# Side-chain swaps in a minibinder against a Rheinheimera KfrA domain protein

Target sequence: MTALYSLVCQIAATLQQEGKTPSLALVRARAGKGVAAPELFSAYQQWRANPPAALPDAAQPDNNLLQQEALPAAETVDLAVLQQDIRRLEQKLDQALLLLQQLQDKS

Starting binder sequence: SSSEEEEEEELKEELKKLIKEIEESLEEILKRIIKLKEKAKKHGNEELVEELEAPYEAAKEIKKILEEIKAAI

Here is the predicted structure of the unmutated complex.
């Protein structure tokens, strides 16, 4: 358990340095095949509840203001819609893993 | 004990519904990401191509996690 929490913290810090949101899906992609998603989810939830002393970078969204290019507005709207849809799927995935944990606890 | 079996079956049904919803949306989203990435490359919008990498990686991993959930049921 402690090892998985430490791994999640390291991956989340790396993702934040890259300007990416440390979602469960991205953390899992970096952790590799050695850890099943339900086990990693527990460590991920622990990380979200108790971030390490390293500051979360969620408070630094202003750095992406430089992405203002003069390219077609339709592609920019499509990206925003895709990002919203991905966030909705990540929320549904978190809910599915919570239901799975409840099922495993009842068995 | 029959009340526990009813609760377990309700939980399983709810989980299966959610998995199906995610799978359907995920397939559409993957197609849209690929199409938008191709359009961005055609227009020379390399910033958009780079910005699509994280959503694409996340969508692929969501699919893998769904398969693991289905196997655990």
């Amino acid at each position: 358990m402690t090892a998985l929490y430490s791994l999640v913290c390291q991956i989340a810090a790396t993702l934040q340095q890259e300007g990416k949101t440390p979602s469960l899906a991205l953390v899992r992609a970096r952790a590799g095949k050695g850890v099943a998603a339900p086990e990693l989810f527990s460590a991920y939830q622990q990380w979200r509840a108790n971030p390490p002393a390293a500051l979360p970078d969620a408070a630094q969204p202003d750095n992406n203001l430089l992405q203002q290019e003069a390219l077609p507005a339709a592609e920019t709207v499509d990206l925003a819609v895709l990002q919203q849809d991905i966030r909705r799927l990540e929320q549904k995935l978190d809910q599915a893993l919570l239901l799975l944990q409840q099922l495993q606890d009842k068995s | 004990s029959s009340s526990e079996e009813e609760e377990e079956e309700e939980l399983k049904e709810e989980l299966k519904k959610l998995i199906k919803e995610i799978e359907e949306s995920l397939e559409e989203i993957l197609k849209r990401i690929i199409k938008l990435k191709e359009k961005a490359k055609k227009h020379g919008n390399e910033e958009l191509v780079e910005e699509l990498e994280a959503p694409y990686e996340a969508a692929k991993e969501i699919k893998k996690i769904l398969e693991e959930i289905k196997a655990a049921i």

The target is a KfrA N-terminal DNA-binding domain-containing protein from an unclassified Rheinheimera, possibly represented by a single domain. The site includes a leucine-rich helical stretch from target Glu75 to Lys106 and a patch around target Lys20, Leu26, Arg28 and Ala37. The 73-residue binder lays its first helix along the stretch, while its second helix meets both regions.

All structures and changes in binding described here are computed, not measured. Each step applies swaps to the incumbent, the best design so far, and is compared with it. Residues belong to the binder unless labelled as the target's.

## Leu15Asp + Ile22Thr + Ala54Arg + Glu61His

This variant is predicted to be far less able to bind, and the starting design stays. No reliable pose emerges, so explanations rest on the old contacts. Leu15 lies against target Ala96, Leu99 and Leu100, a nonpolar setting that probably suits aspartate poorly. Thr22 offers less hydrocarbon to target Leu89, Arg54 puts a positive charge near target Lys20, and His61 replaces the salt-bridge partner of target Arg28.

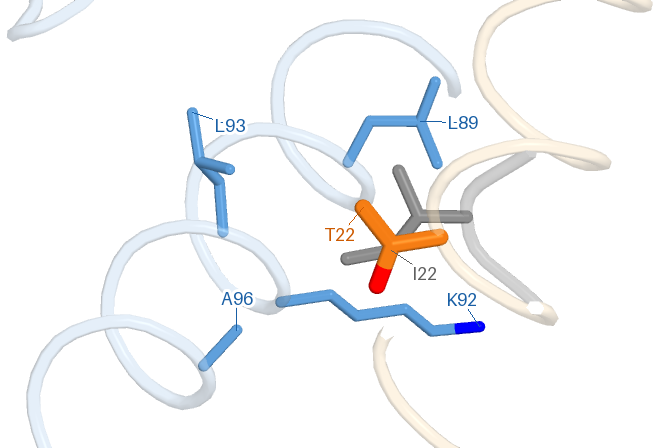
Ile22Thr laid onto the earlier pose near target Leu89, Lys92, Leu93 and Ala96, with the old side chain gray, the new one orange and target residues blue. Here and below, any dashes link polar atoms that lie close in one sampled model; only those that persist from model to model count as bonds in the text.

## Leu48Ile + Leu52His + Glu57Ala + Ile69Val

The computed change in binding is a decrease, and the swaps are dropped. Ile48 loses target Leu79, although His52 still meets it. Ala57 gives up contact with target Leu26 and Ala29 and a salt bridge to target Arg30, while Val69 reaches target Leu100 but no longer Leu97. These scattered losses along the second helix may add up.

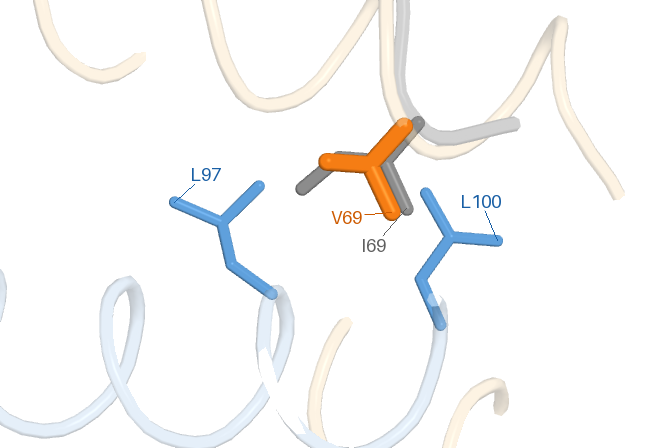
Ile69Val near target Leu97 and Leu100, with the old binder laid onto the new pose.

## Glu10Ala + Leu26Ala

In this binder, the pair is expected to leave binding about the same, and the incumbent stands. Position 10 has no stable target contact either way. Ala26 only grazes target Leu89, which Ile29 also loses, but Ile62 now meets that leucine and may compensate.

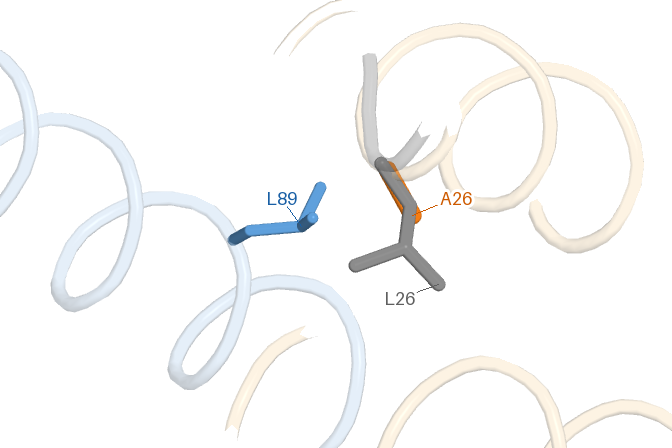
Leu26Ala beside target Leu89.

## Ala58Val + Ile65Phe + Ile69Lys

The calculations predict much weaker binding, and the variant is discarded. Its placement on the target is uncertain. In the incumbent, Ala58 touches target Leu26, Ile65 fits among target Leu24, Arg28, Ala37 and Leu93, and Ile69 covers target Leu97 and Leu100. A rigid ring may crowd position 65, and lysine brings charge to a nonpolar surface.

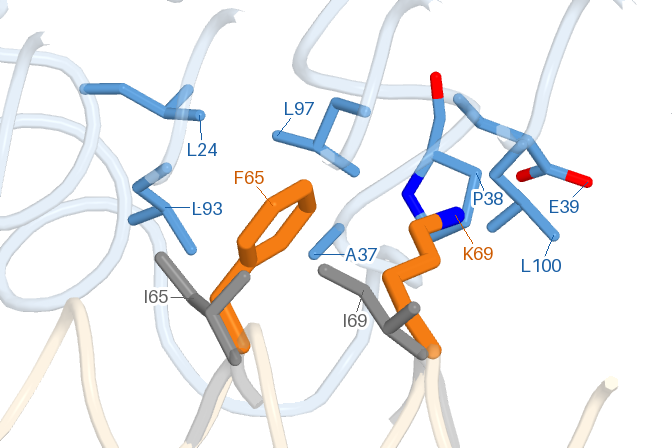
Ile65Phe and Ile69Lys laid onto the earlier pose, near target Leu24, Ala37, Leu93, Leu97 and Leu100.

## Glu8Lys + Leu52Tyr + Ala58Ile

This variant is predicted to be better able to bind and becomes the incumbent. Lys8 keeps the contact with target Leu103. Tyr52 spans target Leu79 and Leu82, where leucine reached only Leu79, and Ile58 extends from target Leu26 to Ile86 and Glu90. The larger side chains plausibly bury more nonpolar surface, though their separate contributions are unknown.

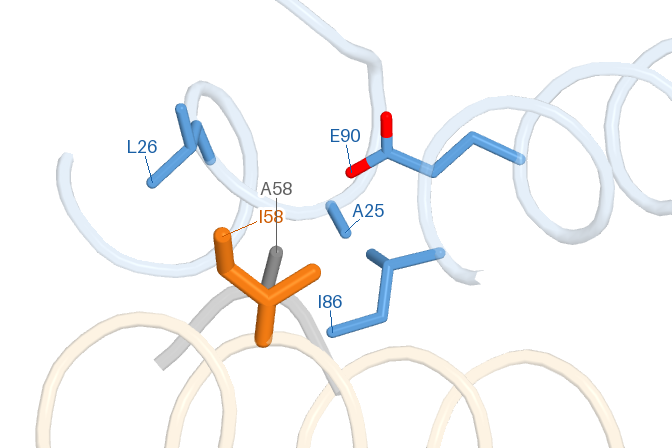
Ala58Ile among target Ala25, Leu26, Ile86 and Glu90.

## Lys8Gln + Ile29Tyr + Glu68His

The modelled change in binding is a large decrease, so the incumbent remains. Gln8 still touches target Leu103. Tyr29 adds target Leu82 and Leu89 to its neighbours, with a hydrogen bond to the former's backbone. His68, however, loses the salt bridge to target Arg28 and the hydrogen bond to the backbone of target Ala37. That loss may outweigh the new contacts, or the tyrosine may itself disturb the fit.

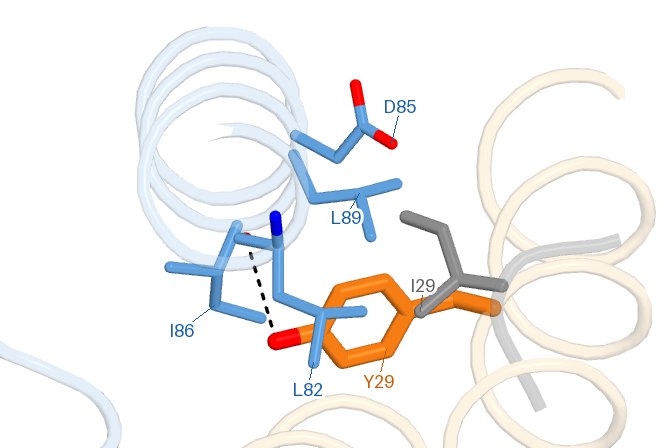
Ile29Tyr beside target Leu82, Asp85, Ile86 and Leu89.

## Glu4Leu + Ala54Glu

These swaps are expected to boost binding, and both are carried forward. Neither old residue holds a lasting target contact in the incumbent. Leu4 now rests against target Lys106, whose long hydrocarbon stem can accept a nonpolar partner. Glu54 touches target Leu26 and forms a salt bridge with target Lys20, while Glu21 regains one with target Lys92. Complementary charge and a longer interface may both contribute.

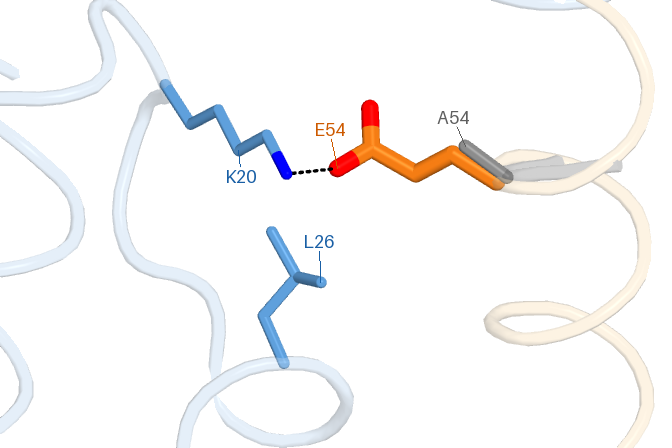
Ala54Glu beside target Lys20 and Leu26.

## Leu11Gln + Leu18Gly + Leu36Phe + Ile58Arg

Binding is predicted to weaken sharply, and the set is dropped. Gly18 abandons the surface that leucine covers at target Lys92, Gln95 and Ala96, and glycine also tends to destabilize helices. Gln11 loses target Gln102 but hydrogen-bonds to target Lys106, while Phe36 stays against target Asp78. Arg58 pairs with target Glu90 yet approaches the like-charged target Arg87, which may offset that attraction.

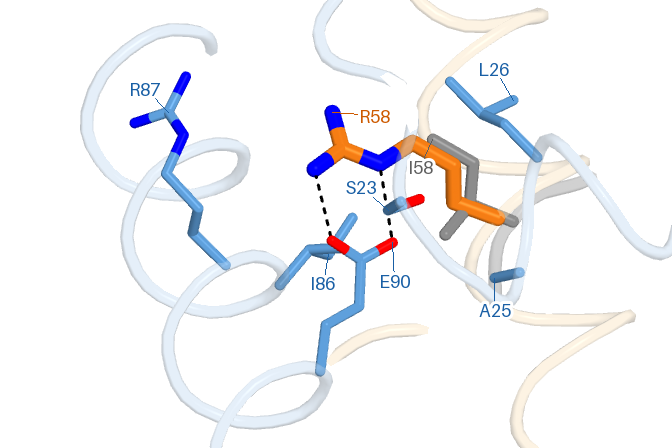
Ile58Arg near target Leu26, Ile86, Arg87 and Glu90.

## Glu14Tyr + Arg32Pro + Ile65Pro + Ile69Gln

The model leaves this variant far less able to bind, and it is not kept. No dependable complex is obtained. Proline lacks the backbone NH that helical hydrogen bonding requires, so both helices may be disrupted. The prolines also replace the partner of target Asp85 and the isoleucine between target Leu24 and Leu93. Gln69 makes a nonpolar contact position polar, and the effect of Tyr14, near target Leu99, is unresolved.

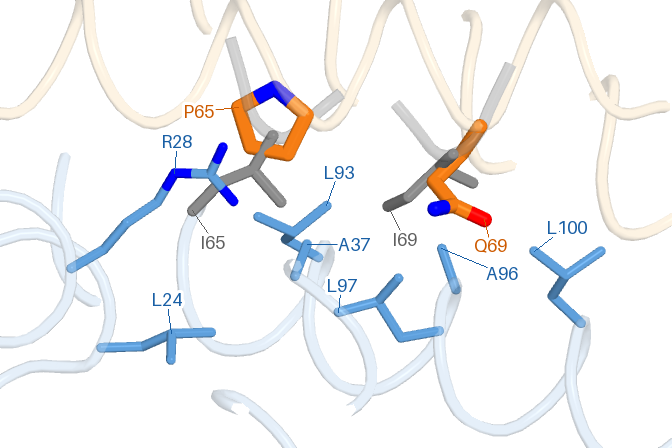
Ile65Pro and Ile69Gln with target Leu24, Arg28, Leu93, Leu97 and Leu100.

## Ile29Val + His43Lys + Glu61Gly + Ile69Leu

The computed change in binding is negligible, and the incumbent is retained. Val29 keeps target Ile86 and trades target Asp85 for Leu89, while Leu69 preserves contact with target Leu97 and Leu100. Lys43 replaces a hydrogen bond to target Glu75 with a salt bridge. Gly61 forfeits the salt bridge to target Arg28, suggesting that this pairing is dispensable or compensated here.

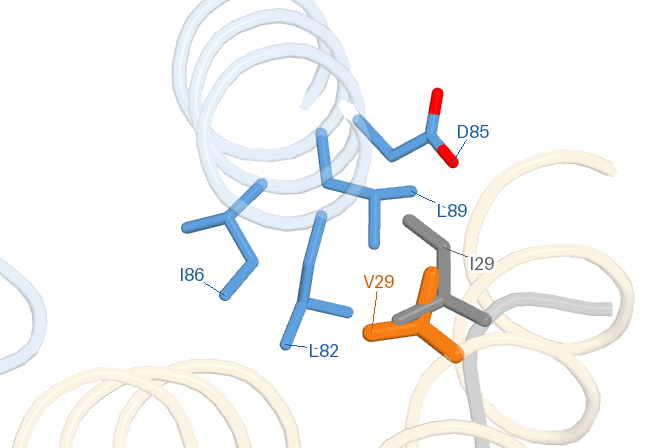
Ile29Val beside target Leu82, Asp85, Ile86 and Leu89.

## Leu18Ala + Glu61Arg

The pair is expected to reduce binding greatly and is rejected. Ala18 no longer reaches target Lys92, Gln95 or Ala96. Arg61 loses target Ala25 and Arg28, possibly through repulsion between the arginines, and the salt bridges from Glu21 and Glu54 also disappear. Together with the Gly18 variant, this suggests that position 18 needs bulk, although neither step isolates it.

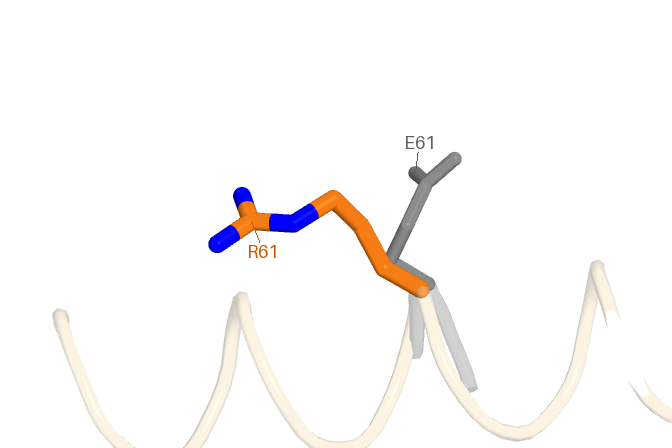
Glu61Arg with the old binder laid onto the new pose and no target residue close enough to draw.

## Glu7Asp + Ile33Val + Leu36His + Glu61Gln

The calculations predict far weaker binding, and the incumbent stays. The shorter Asp7 touches target Lys106 without forming a salt bridge. Val33 and His36 keep target Leu82 and Asp78, respectively, but Lys39 loses its salt bridge to the latter. Gln61 loses target Arg28, a pairing the Gly61 variant tolerates losing. The contacts do not clearly explain so large a decline.

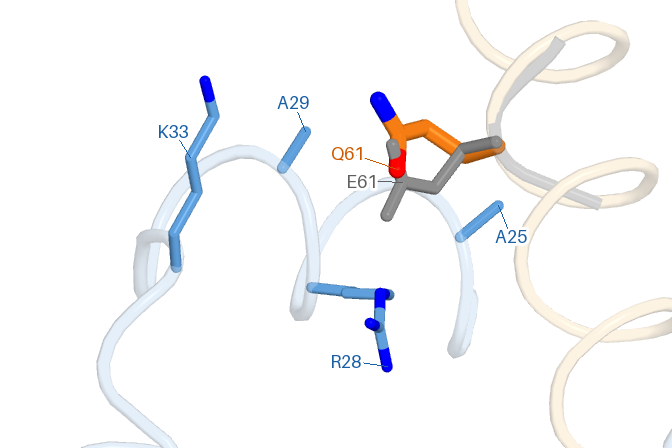
Glu61Gln near target Ala25, Arg28, Ala29 and Lys33.

## Lys39Gln + Tyr52Ala + Ile62Phe

This variant is predicted to be much less able to bind and is set aside. Gln39 gives up the salt bridge to target Asp78, and Ala52 largely uncovers target Leu79 and Leu82. Phe62 keeps target Leu89 and Leu93 and adds target Ala25, Ile86 and Glu90. Its broader reach may not make up for the missing tyrosine, or the ring may wedge the surfaces apart.

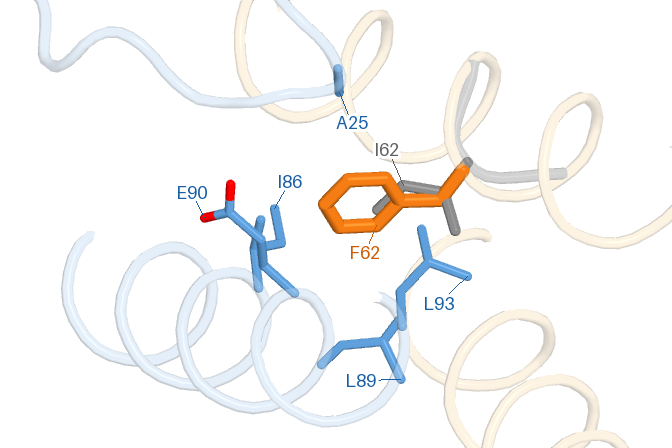
Ile62Phe among target Ala25, Ile86, Leu89, Glu90 and Leu93.

## Pro55Ala + Ile58Met + Ile65Arg

The modelled change in binding is a steep decrease, and none of the swaps is kept. Position 55 remains marginal, and Met58 exchanges target Leu26 for Ile86. Arg65 keeps target Leu93 and forms a salt bridge with target Asp94, but leaves target Leu24, Arg28 and Ala37. With Glu54 also losing contact with target Lys20, the second helix appears to loosen its hold on that patch.

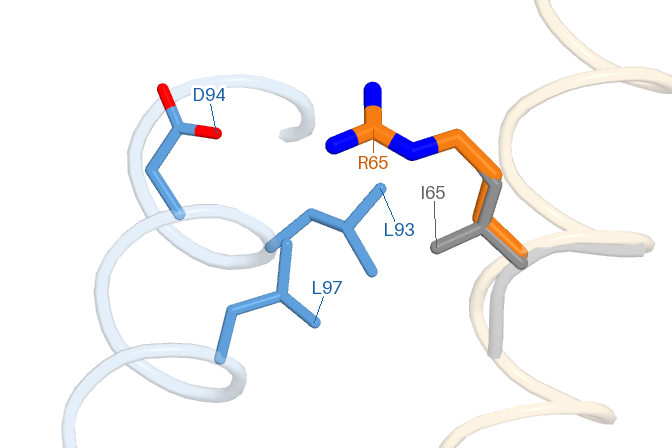
Ile65Arg near target Leu93, Asp94 and Leu97, with the old binder laid onto the new pose.

## Glu51Asn + Glu61Val

These swaps are not expected to alter binding appreciably, so the incumbent stands. Asn51 only brushes target Leu79, which glutamate contacts more fully. Val61 remains against target Ala25 and Arg28 without the salt bridge, suggesting that nonpolar contact can serve here.

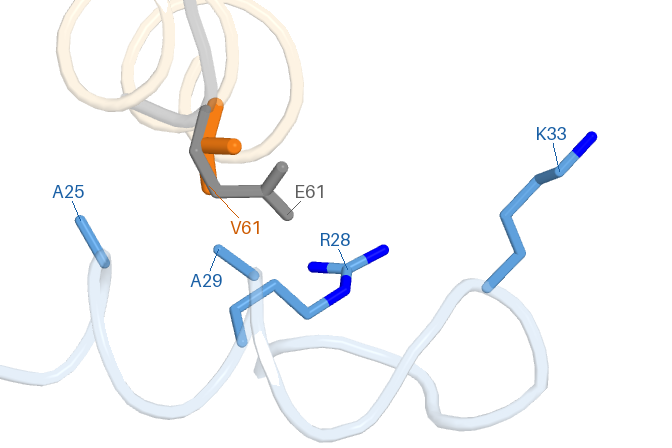
Glu61Val near target Ala25, Arg28, Ala29 and Lys33.

## Glu61Val + Leu66Ala + Ile69Val + Ala72Met

Binding is predicted to strengthen, and this variant becomes the incumbent. Val61 again meets target Ala25 and Arg28, position 66 remains peripheral to target Leu93, and Val69 here retains both target Leu97 and Leu100. Met72 keeps target Leu100 and also reaches target Pro38. That added nonpolar contact is a plausible source of the gain, but no variant isolates it.

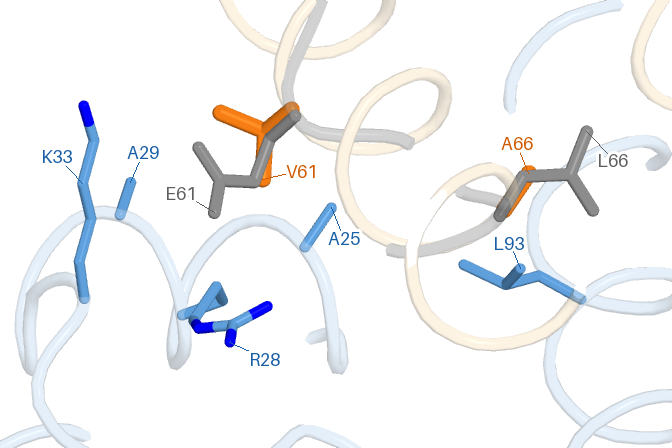
Glu61Val and Leu66Ala with target Ala25, Arg28, Ala29, Lys33 and Leu93.

## Glu14Met + Ile33Val + Glu54Gln + Val61Ile

The model leaves this variant far less able to bind, and it is discarded. Met14 and Val33 keep target Leu99 and Leu82, respectively. Neutral Gln54 loses the salt bridge to target Lys20. Ile61 adds target Leu24, while Ile58 moves off target Leu26, suggesting a shifted fit. Val33 also appears in an earlier, much weaker prediction, so it may contribute despite its preserved contact.

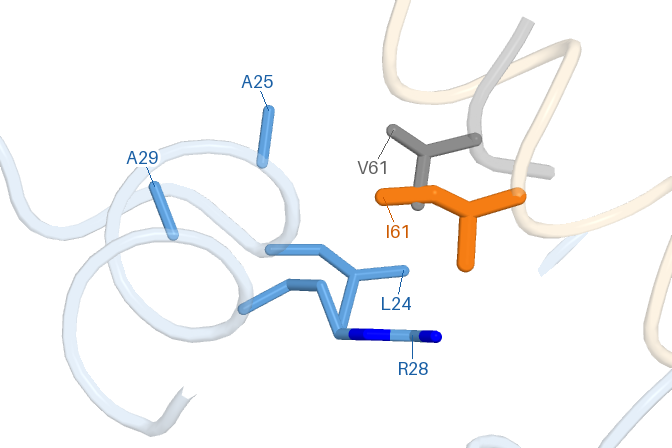
Val61Ile near target Leu24, Ala25, Arg28 and Ala29.

## Ser25Asp + Glu46Thr

The computed change in binding is essentially none, and the incumbent is retained. Ser25 only skims target Leu89, whereas Asp25 forms a salt bridge with target Lys92. That lysine already pairs with Glu21, which may limit the benefit. Position 46 stays clear of the interface.

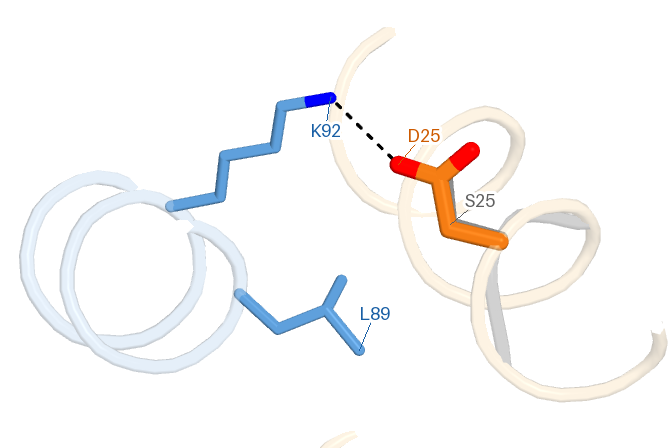
Ser25Asp beside target Leu89 and Lys92.

## The resulting design

The best design carries Glu4Leu + Glu8Lys + Leu52Tyr + Ala54Glu + Ala58Ile + Glu61Val + Leu66Ala + Ile69Val + Ala72Met. It is predicted to bind far better than the start, with a confidently modelled interface.

Final binder sequence: SSSLEEEKEELKEELKKLIKEIEESLEEILKRIIKLKEKAKKHGNEELVEEYEEPYEIAKVIKKIAEEVKAMI

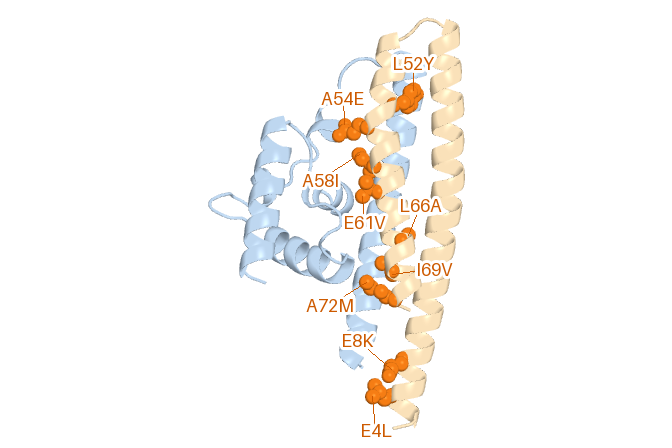
The final complex, with the target pale blue, the binder pale orange and side chains that differ from the start as orange spheres.

## What this target wants from a binder

The predictions favor continuous nonpolar cover of the target's leucine-rich stretch, supplied by Leu11, Leu15, Leu18, Ile22 and Ile33 on the first helix and Leu48, Ile62 and Ile65 on the second. They favor larger side chains where there is room, as with Tyr52, Ile58 and Met72. Position 69 accommodates isoleucine, leucine or valine, and position 61 accepts valine in place of glutamate.

Around this core, the favored design matches target charges: Glu7 with target Lys106, Glu21 with target Lys92, Glu54 with target Lys20, Glu68 with target Arg28, and Arg32 and Lys39 with target Asp85 and Asp78.

Because the swaps come in groups, the cautions are inferences. The predictions disfavor shrinking Leu18 or Tyr52, introducing charge at positions 15, 58, 65 or 69, adding prolines within the helices, and removing the acids at 54 and 68. Aromatic rings at 29, 62 and 65 occur only in variants predicted to bind much more weakly, and an extra contact or salt bridge does not by itself ensure a better prediction.